Side-chain changes in a minibinder for a bacterial HAD-IA family hydrolase

The target was a bacterial hydrolase of the HAD-IA family, or possibly one domain of it. Its sequence: MPDERANPDSPRPDHEIEAILWDFGGVFTSSPFEAFNRFERARGLPENFIRAVNSANPHANAWARFESSEIDVDEFDDAFRREAEAFGHRVRGNDVLALLAGEFRPRMARVLAQCKKHYRVGCITNNMKNTATVAPGTTVANPERRAKTSAIMAQFDVIVESSVEGVRKPDPRIYEIACRRLGVAPRRAVFLDDLGINLKPARAMGMITIKVVTEDQAIEDLERATGLTFP

The starting minibinder, 81 residues long: SDLEERMYELFALMKENPPNLSEEKKEQLHKLASQLIDVMDVYNYADGDDDDGDDGDDSEEQRARYKAQIERLMQQMADLL

Predicted structure:
């Protein structure tokens, strides 16, 4: 048997968890991709059209620039529309922003509250400034939704927003910022996100990763990682 | 990853080449793009860094099957572009 002193480069199951990091969208709310797919079907757009548009030049397109606060909401609305038109269909950026809200998952919010009793908790979110203030005809402007979002966000010890930091997932820098501010090594953290591509850098840093596919599945995975039982 | 960067390049080409494509080819490209997005998402989840460390024949075979499917989809898209 090798020396009991852990090699810091080895992903071993004997590390102790000290922190839990959460994405917000798709974790405390239903996935925005489900809303995109419904919108696409309702408008006769190709399946996954919005995601396809965002996959072209993903480090420099309208989506990336807005999530990094390089452009404002009006610039995004028009830039995204031009990108979508190049793919053959007219979709305004504001139409897509209206879809980001999702449906709240109150059980996940209660799980966060329980985790906070035992762990440091942080949020790493790719967000867009002004989505809480301007999206015509959207649920984002709804005061009840804003209050629920604020109540969840208030529970985190650290909140790292791409729109504030100027970098976004899956750039390793945003994960490093979160771990530094929480004061924890990545190998002592769990990270929950609904996108596999956002989990890869966290996993590479030594975090335990949980892909959120369903609420029940994610909570069960978190029970296994923490040893807690969630009602 | 290398697969993701190659996928991104194909989507960039899709964006740049609309005048030369029939409506039938455009529809085919969108179907392939949708499938590629779905399989890439599953592949990224199944990459299995957390599952790494043991030779699970099923896990390695599954990852290889997704990679092969991704490569076939990308080739089909490239052939239309």
């Amino acid at each position: 048997m090798p020396d009991e002193r852990a090699n810091p480069d080895s992903p071993r199951p004997d590390h102790e968890i000290e922190a839990i990091l959460w994405d917000f969208g798709g974790v405390f709310t239903s996935s925005p991709f489900e809303a995109f797919n419904r919108f696409e079907r309702a408008r006769g757009l190709p399946e996954n059209f919005i995601r396809a548009v965002n996959s072209a030049n993903p480090h420099a397109n309208a989506w990336a620039r807005f999530e990094s606060s390089e452009i404002d909401v009006d610039e995004f609305d028009d830039a995204f529309r031009r990108e979508a038109e190049a793919f053959g269909h007219r979709v305004r950026g504001n139409d897509v922003l209206a879809l980001l809200a999702g449906e709240f998952r109150p059980r996940m919010a209660r799980v966060l509250a329980q985790c906070k009793k035992h762990y440091r908790v942080g949020c790493i979110t790719n967000n867009m400034k002004n989505t809480a203030t301007v999206a015509p005809g959207t649920t984002v402007a709804n005061p009840e939704r804003r209050a629920k979002t604020s109540a969840i966000m208030a529970q985190f010890d650290v909140i790292v927003e791409s729109s504030v930091e100027g970098v976004r997932k899956p750039d390793p820098r945003i994960y490093e910022i979160a771990c530094r501010r929480l004061g924890v090594a990545p190998r002592r953290a769990v990270f929950l996100d609904d996108l596999g591509i956002n989990l890869k850098p966290a996993r590479a840093m030594g975090m335990i990763t949980i892909k959120v596919v369903t609420e029940d599945q994610a909570i069960e995975d978190l029970e296994r990682a923490t040893g807690l039982t969630f009602p | 990853s290398d697969l993701e960067e190659r996928m991104y390049e194909l989507f960039a080409l899709m964006k740049e080449n609309p005048p030369n494509l029939s409506e039938e080819k455009k529809e085919q490209l969108h179907k392939l793009a949708s499938q590629l997005i779905d399989v890439m998402d599953v592949y990224n989840y199944a990459d299995g860094d957390d599952d790494d460390g043991d030779d699970g024949d099923d896990s390695e075979e599954q990852r290889a099957r997704y990679k092969a499917q991704i490569e076939r989809l990308m080739q089909q898209m490239a052939d239309l572009l």

The target's site included a stretch of helix and loop from P46 to H59, a patch around F87, and a region taking in G196, I197, K200, R203 and K211. The binder faced it with two helices and a loop. All structures and binding outcomes here were computed, not measured. Each mutant was compared with the baseline, the best design up to that point.

The first mutant carried K26R, I37L and D50S, and its predicted binding went up. On binder helix 2, L37 still packed against target R51 and A52, let go of N48, and added a backbone hydrogen bond to R51. Binder D38 gained a salt bridge to R51, and D41 a hydrogen bond to the target's G196 backbone. Position 26 had no lasting contact either way, and D50S gave up only a slight touch on target R203. Leucine may have seated the helix better, though its effect was not isolated. All three changes entered the baseline.

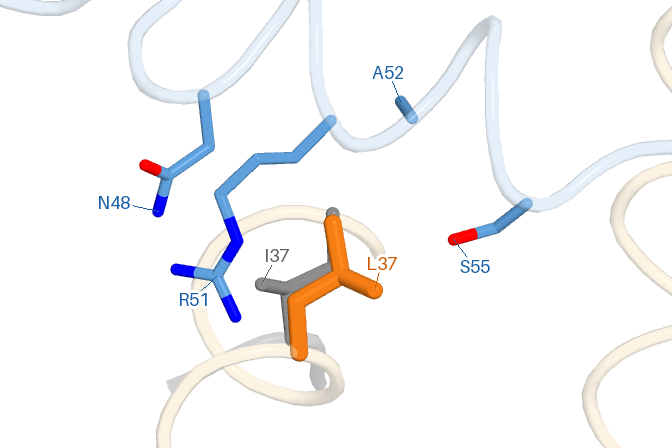
I37L beside target N48, R51, A52 and S55, with the old side chain gray, the new one orange and target residues blue. These views use one predicted model apiece and draw its polar contacts as dashes; only those that persist from model to model count as bonds in the text.

Versus that baseline, F11S, D38Q and Y45W were predicted to bind far worse. The mutant could not be placed reliably, so only the old contacts offered clues. Binder F11 had rested on target S55 and A56, D38 had paired with R51, and Y45 had lain against L199 and K211. Serine removed a ring and glutamine a charge, while tryptophan needed more room.

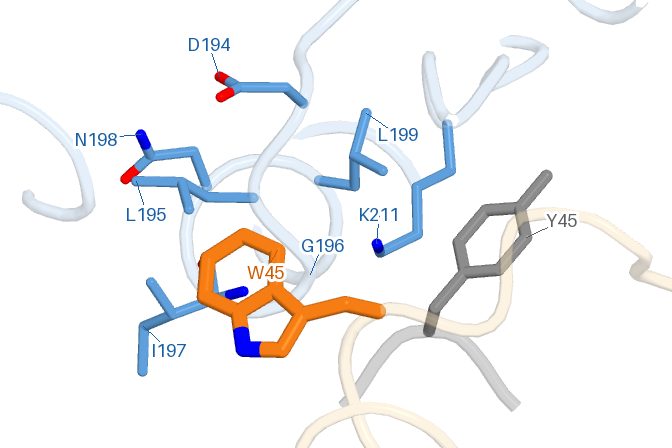
Y45W overlaid on the earlier pose, near target L195, G196, L199 and K211.

Next, E4Y, F11G and S34H sharply lowered predicted binding, leaving no dependable pose. Binder E4 had leaned on target I197, and the small S34 had hydrogen-bonded to N48, where histidine might have been crowded. Glycine both stripped away the F11 ring and put a poor helix former into helix 1.

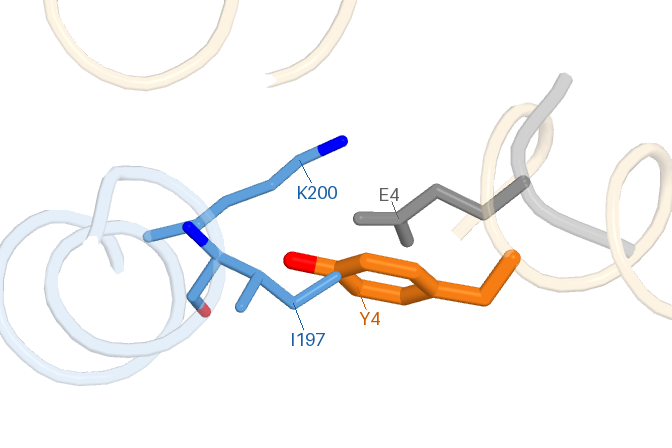
E4Y overlaid on the earlier pose, near target I197 and K200.

For E5L, Y8W and E16R, the prediction was a large loss. Binder Y8 had packed on target P58, a common pairing of aromatic ring and proline, while E5 only grazed H59 and E16 had no regular partner. Tryptophan may have been too big, but with no convincing complex the cause stayed open.

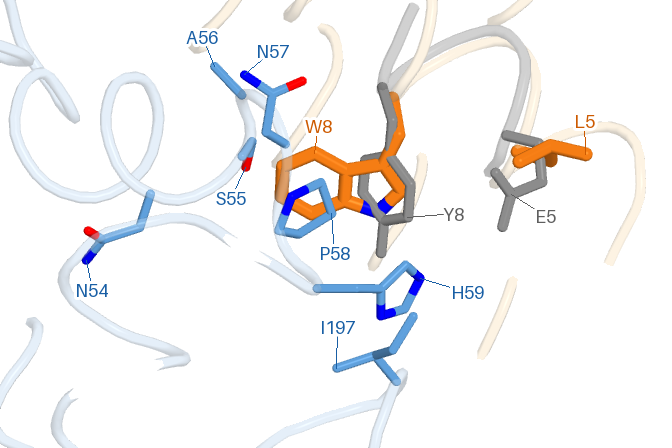
Y8W and E5L overlaid on the earlier pose, near target S55, P58 and H59.

The E4W, F11M and N44D mutant engaged the target less strongly than the baseline in the model. Binder W4 lost the contact with target I197. M11 kept S55 and A56 and also reached A52, so a flexible hydrophobic chain could occupy that spot. D44 hydrogen-bonded to the I197 backbone but gave up asparagine's packing on G196 and I197, and binder Y45 came off L199. A looser hold around I197 may have explained the drop.

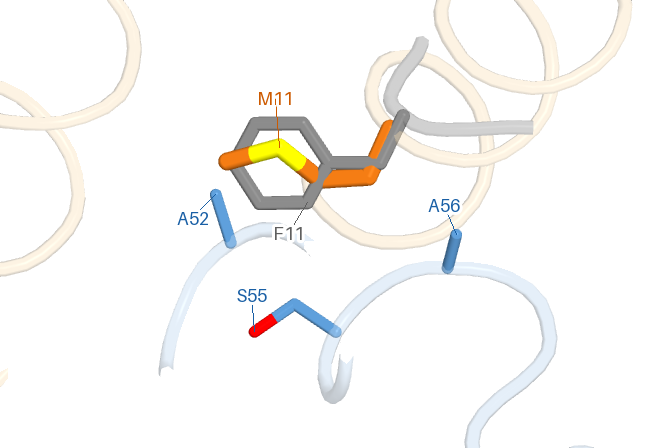
F11M beside target A52, S55 and A56.

With E4Q, L37F and Y45L, predicted binding went down. Binder F37 spread across target N48, R51, A52 and S55, but neighbouring D38 lost its bonds to N48 and R51, and D41 paired with R51 instead. Q4 left I197, and L45 merely brushed K211, without tyrosine's hydrogen bonds to the target backbone. The wider reach at position 37 apparently did not offset those losses.

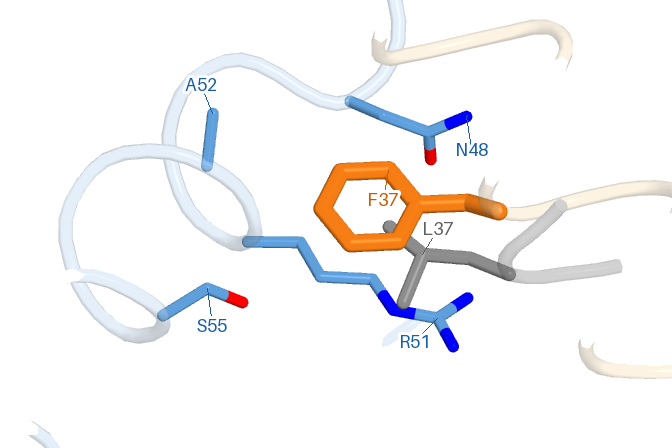
L37F beside target N48, R51, A52 and S55.

Against the baseline, E4Y, M14Y and D41N were expected to bind much worse, and the binder's placement was uncertain. Binder D41 had hydrogen-bonded to the target's G196 backbone and formed a salt bridge with K211. Asparagine could keep a hydrogen bond but not the charge pairing. M14 had lain against target F87, where a stiffer tyrosine may have fitted poorly.

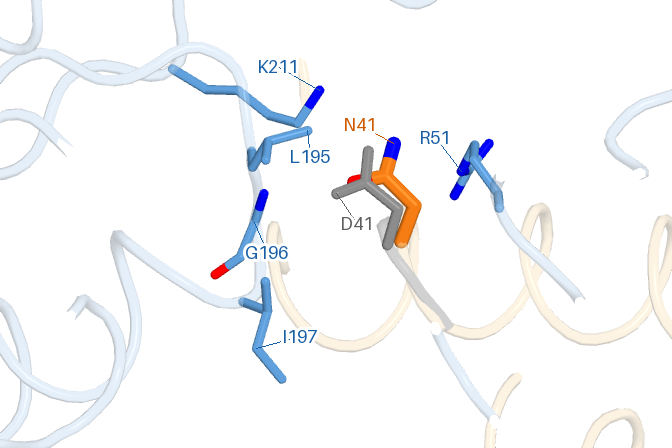
D41N overlaid on the earlier pose, near target R51, G196 and K211.

E16D, S34T and Y45D together cut predicted binding steeply. No trustworthy pose emerged. Aspartate at binder position 45 might have seemed suited to target R203 and K211, but it could not supply tyrosine's broad packing surface. Threonine kept the hydroxyl that S34 offered to target N48, while adding a branch that helices tend to dislike.

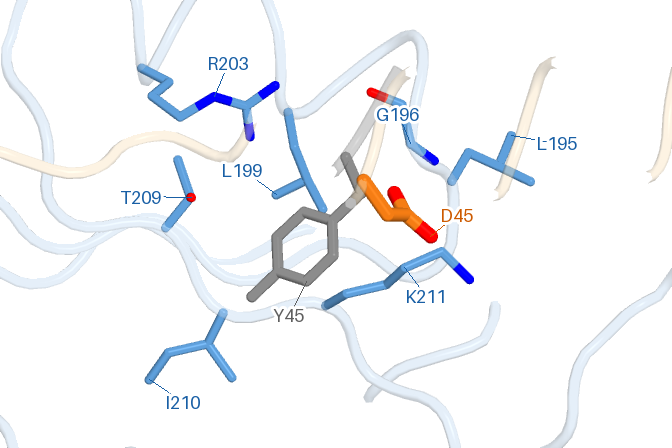
Y45D overlaid on the earlier pose, near target L199, R203 and K211.

The computed result for A12P, D47S and D51S was a heavy loss, with no clear binding arrangement. Binder A12 had only skimmed target A56 and N57, but proline there could have disrupted helix 1 right beside F11. The serines also took acids out of the binder's loop, where D47 had been near target R203 and D51 had paired with target R12.

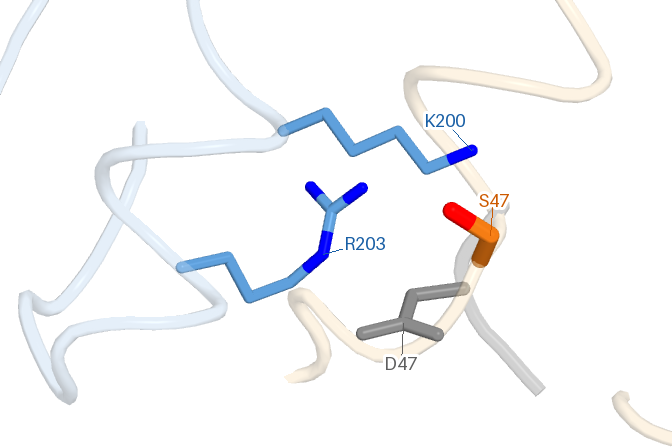
D47S overlaid on the earlier pose, near target K200 and R203.

The F11H, E16Q and N44L mutant was predicted to hold the target far less strongly than the baseline, and its pose was unresolved. Histidine offered a smaller, more polar ring to target S55 and A56. Leucine replaced the amide of binder N44, which had nestled against G196 and I197. Either could have contributed.

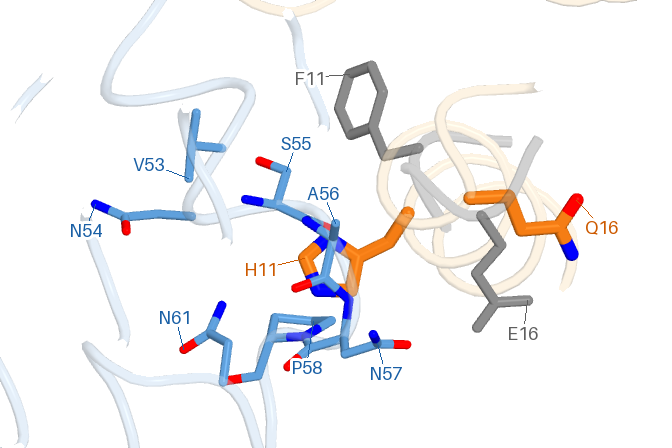
F11H and E16Q overlaid on the earlier pose, near target S55, A56 and P58.

With K15Y, H30F and D38Q, modelled binding fell a long way. Binder Y15 packed on target E83, A86 and F87. F30 kept P46, F49 and F87 and added A52, but lacked histidine's hydrogen bond to the F87 backbone. Q38 hydrogen-bonded to target E47, easing a like-charge pairing but giving up the bonds to N48 and R51. Binder D41 again turned to R51, leaving G196 and K211. These polar links seem to have been worth more than the extra aromatic packing.

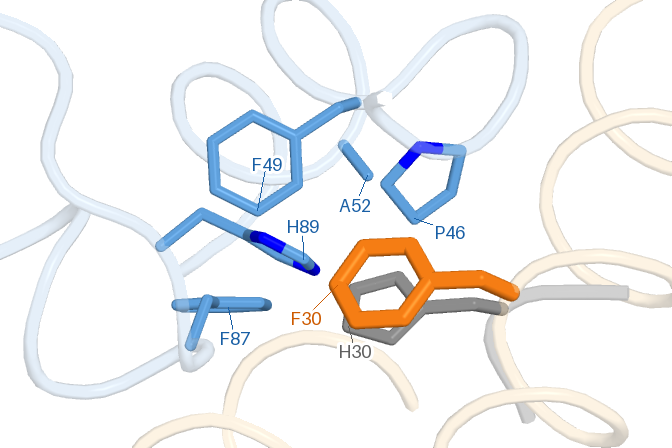
H30F beside target P46, F49, A52 and F87.

Relative to the baseline, F11W, D47E and D51E gave far worse predicted binding. Binder W11 kept target S55 and A56, reached F87 and hydrogen-bonded to the A52 backbone. Binder E47 gained a salt bridge to K200, while E51 lost the one to R12, and L37 lost its backbone bond to R51. The contacts did not explain so large a drop.

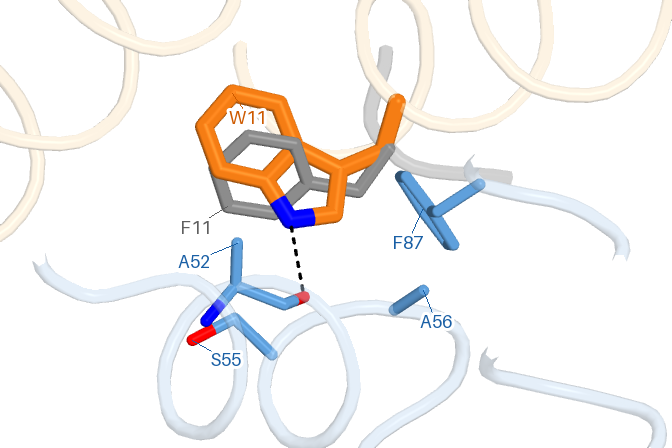
F11W beside target A52, S55, A56 and F87.

E5F, E16R and S34D greatly reduced predicted binding, and the model found no reliable fit. Binder positions 5 and 16 had made little or no contact. Aspartate at 34 would have put another acid near target E47, already close to binder D38, so repulsion was a possible cause.

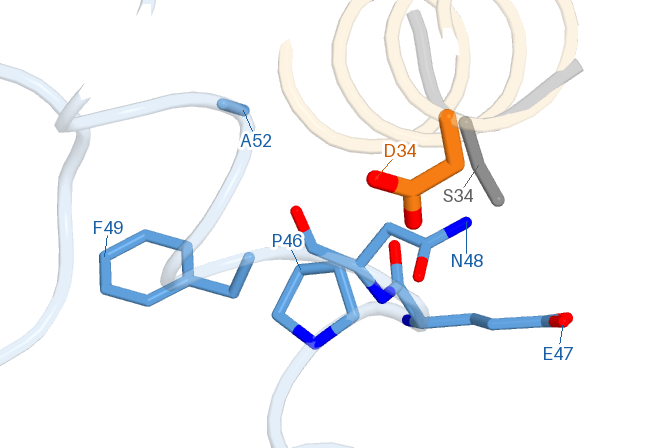
S34D overlaid on the earlier pose, near target P46, E47 and N48.

For E4D, P18I and D49R, the prediction was a gain. The shorter binder D4 stayed on target I197 and added a salt bridge to K200. I18 packed against target F87, where proline had made no lasting contact, while R49 only grazed R203. Along helix 1, E5 gained a hydrogen bond to target H59, Y8 regained its starting contact with S55, and K15 reached A86. A better grip at both ends of that helix was a plausible reason, though the changes were not tested separately. All three joined the baseline.

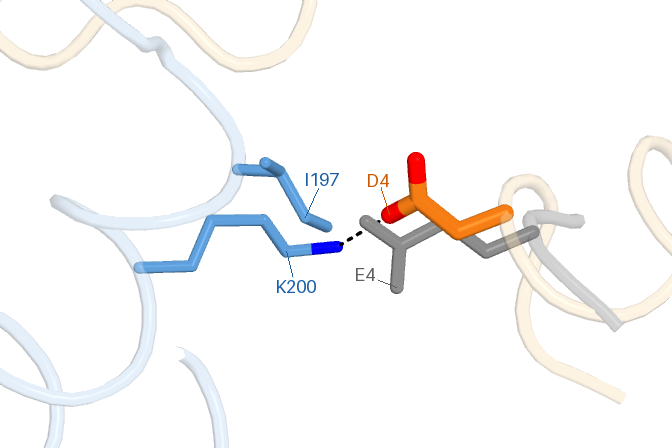
E4D beside target I197 and K200.

The H30K, S34E and G48L mutant was computed to engage the target far more weakly than this new baseline, with no credible pose. Lysine removed the binder's H30 ring from target P46 and F49. Glutamate brought length and negative charge to where S34 had hydrogen-bonded to N48 and the E47 backbone. Leucine may also have restricted the binder's loop near target R203.

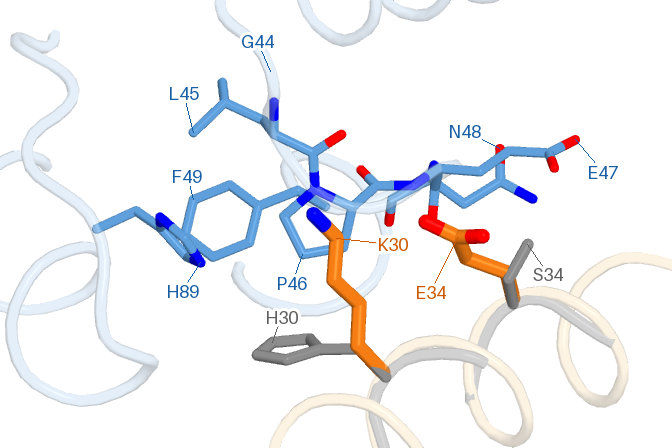
H30K and S34E overlaid on the earlier pose, near target P46, E47, N48 and F49.

The best design overall combined E4D, P18I, K26R, I37L, D49R and D50S. It was predicted to bind far better than the start, with a confidently modelled interface. Its sequence: SDLDERMYELFALMKENIPNLSEEKREQLHKLASQLLDVMDVYNYADGRSDDGDDGDDSEEQRARYKAQIERLMQQMADLL

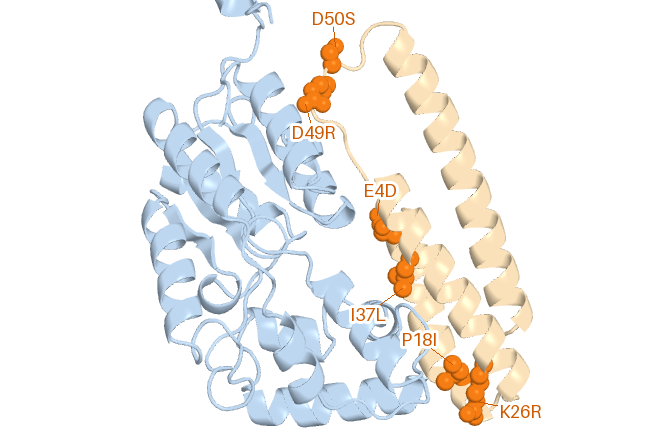
The final complex, with the target pale blue, the binder pale orange and side chains that differ from the start as orange spheres.

Since the changes came in groups, the preferences at single positions remained inferences. On binder helix 1, the predictions favored a short acid at 4 for target I197 and K200, tyrosine at 8 against P58, and phenylalanine at 11 over A52, S55 and A56. Hydrophobic M14 and I18 helped cover target F87. On helix 2, they favored histidine at 30 for packing plus a backbone hydrogen bond, a small serine at 34 beside target E47 and N48, leucine at 37, and aspartates at 38 and 41 for target R51 and K211. Binder N44 and Y45 completed the interface around target G196 and K211.

The things to avoid, by these predictions, were proline or glycine within helix 1, anything larger or acidic at 34, neutralizing D38 or D41, and replacing F11 or Y45. Every mutant that introduced a new aromatic side chain fared worse, even when that ring touched more of the target.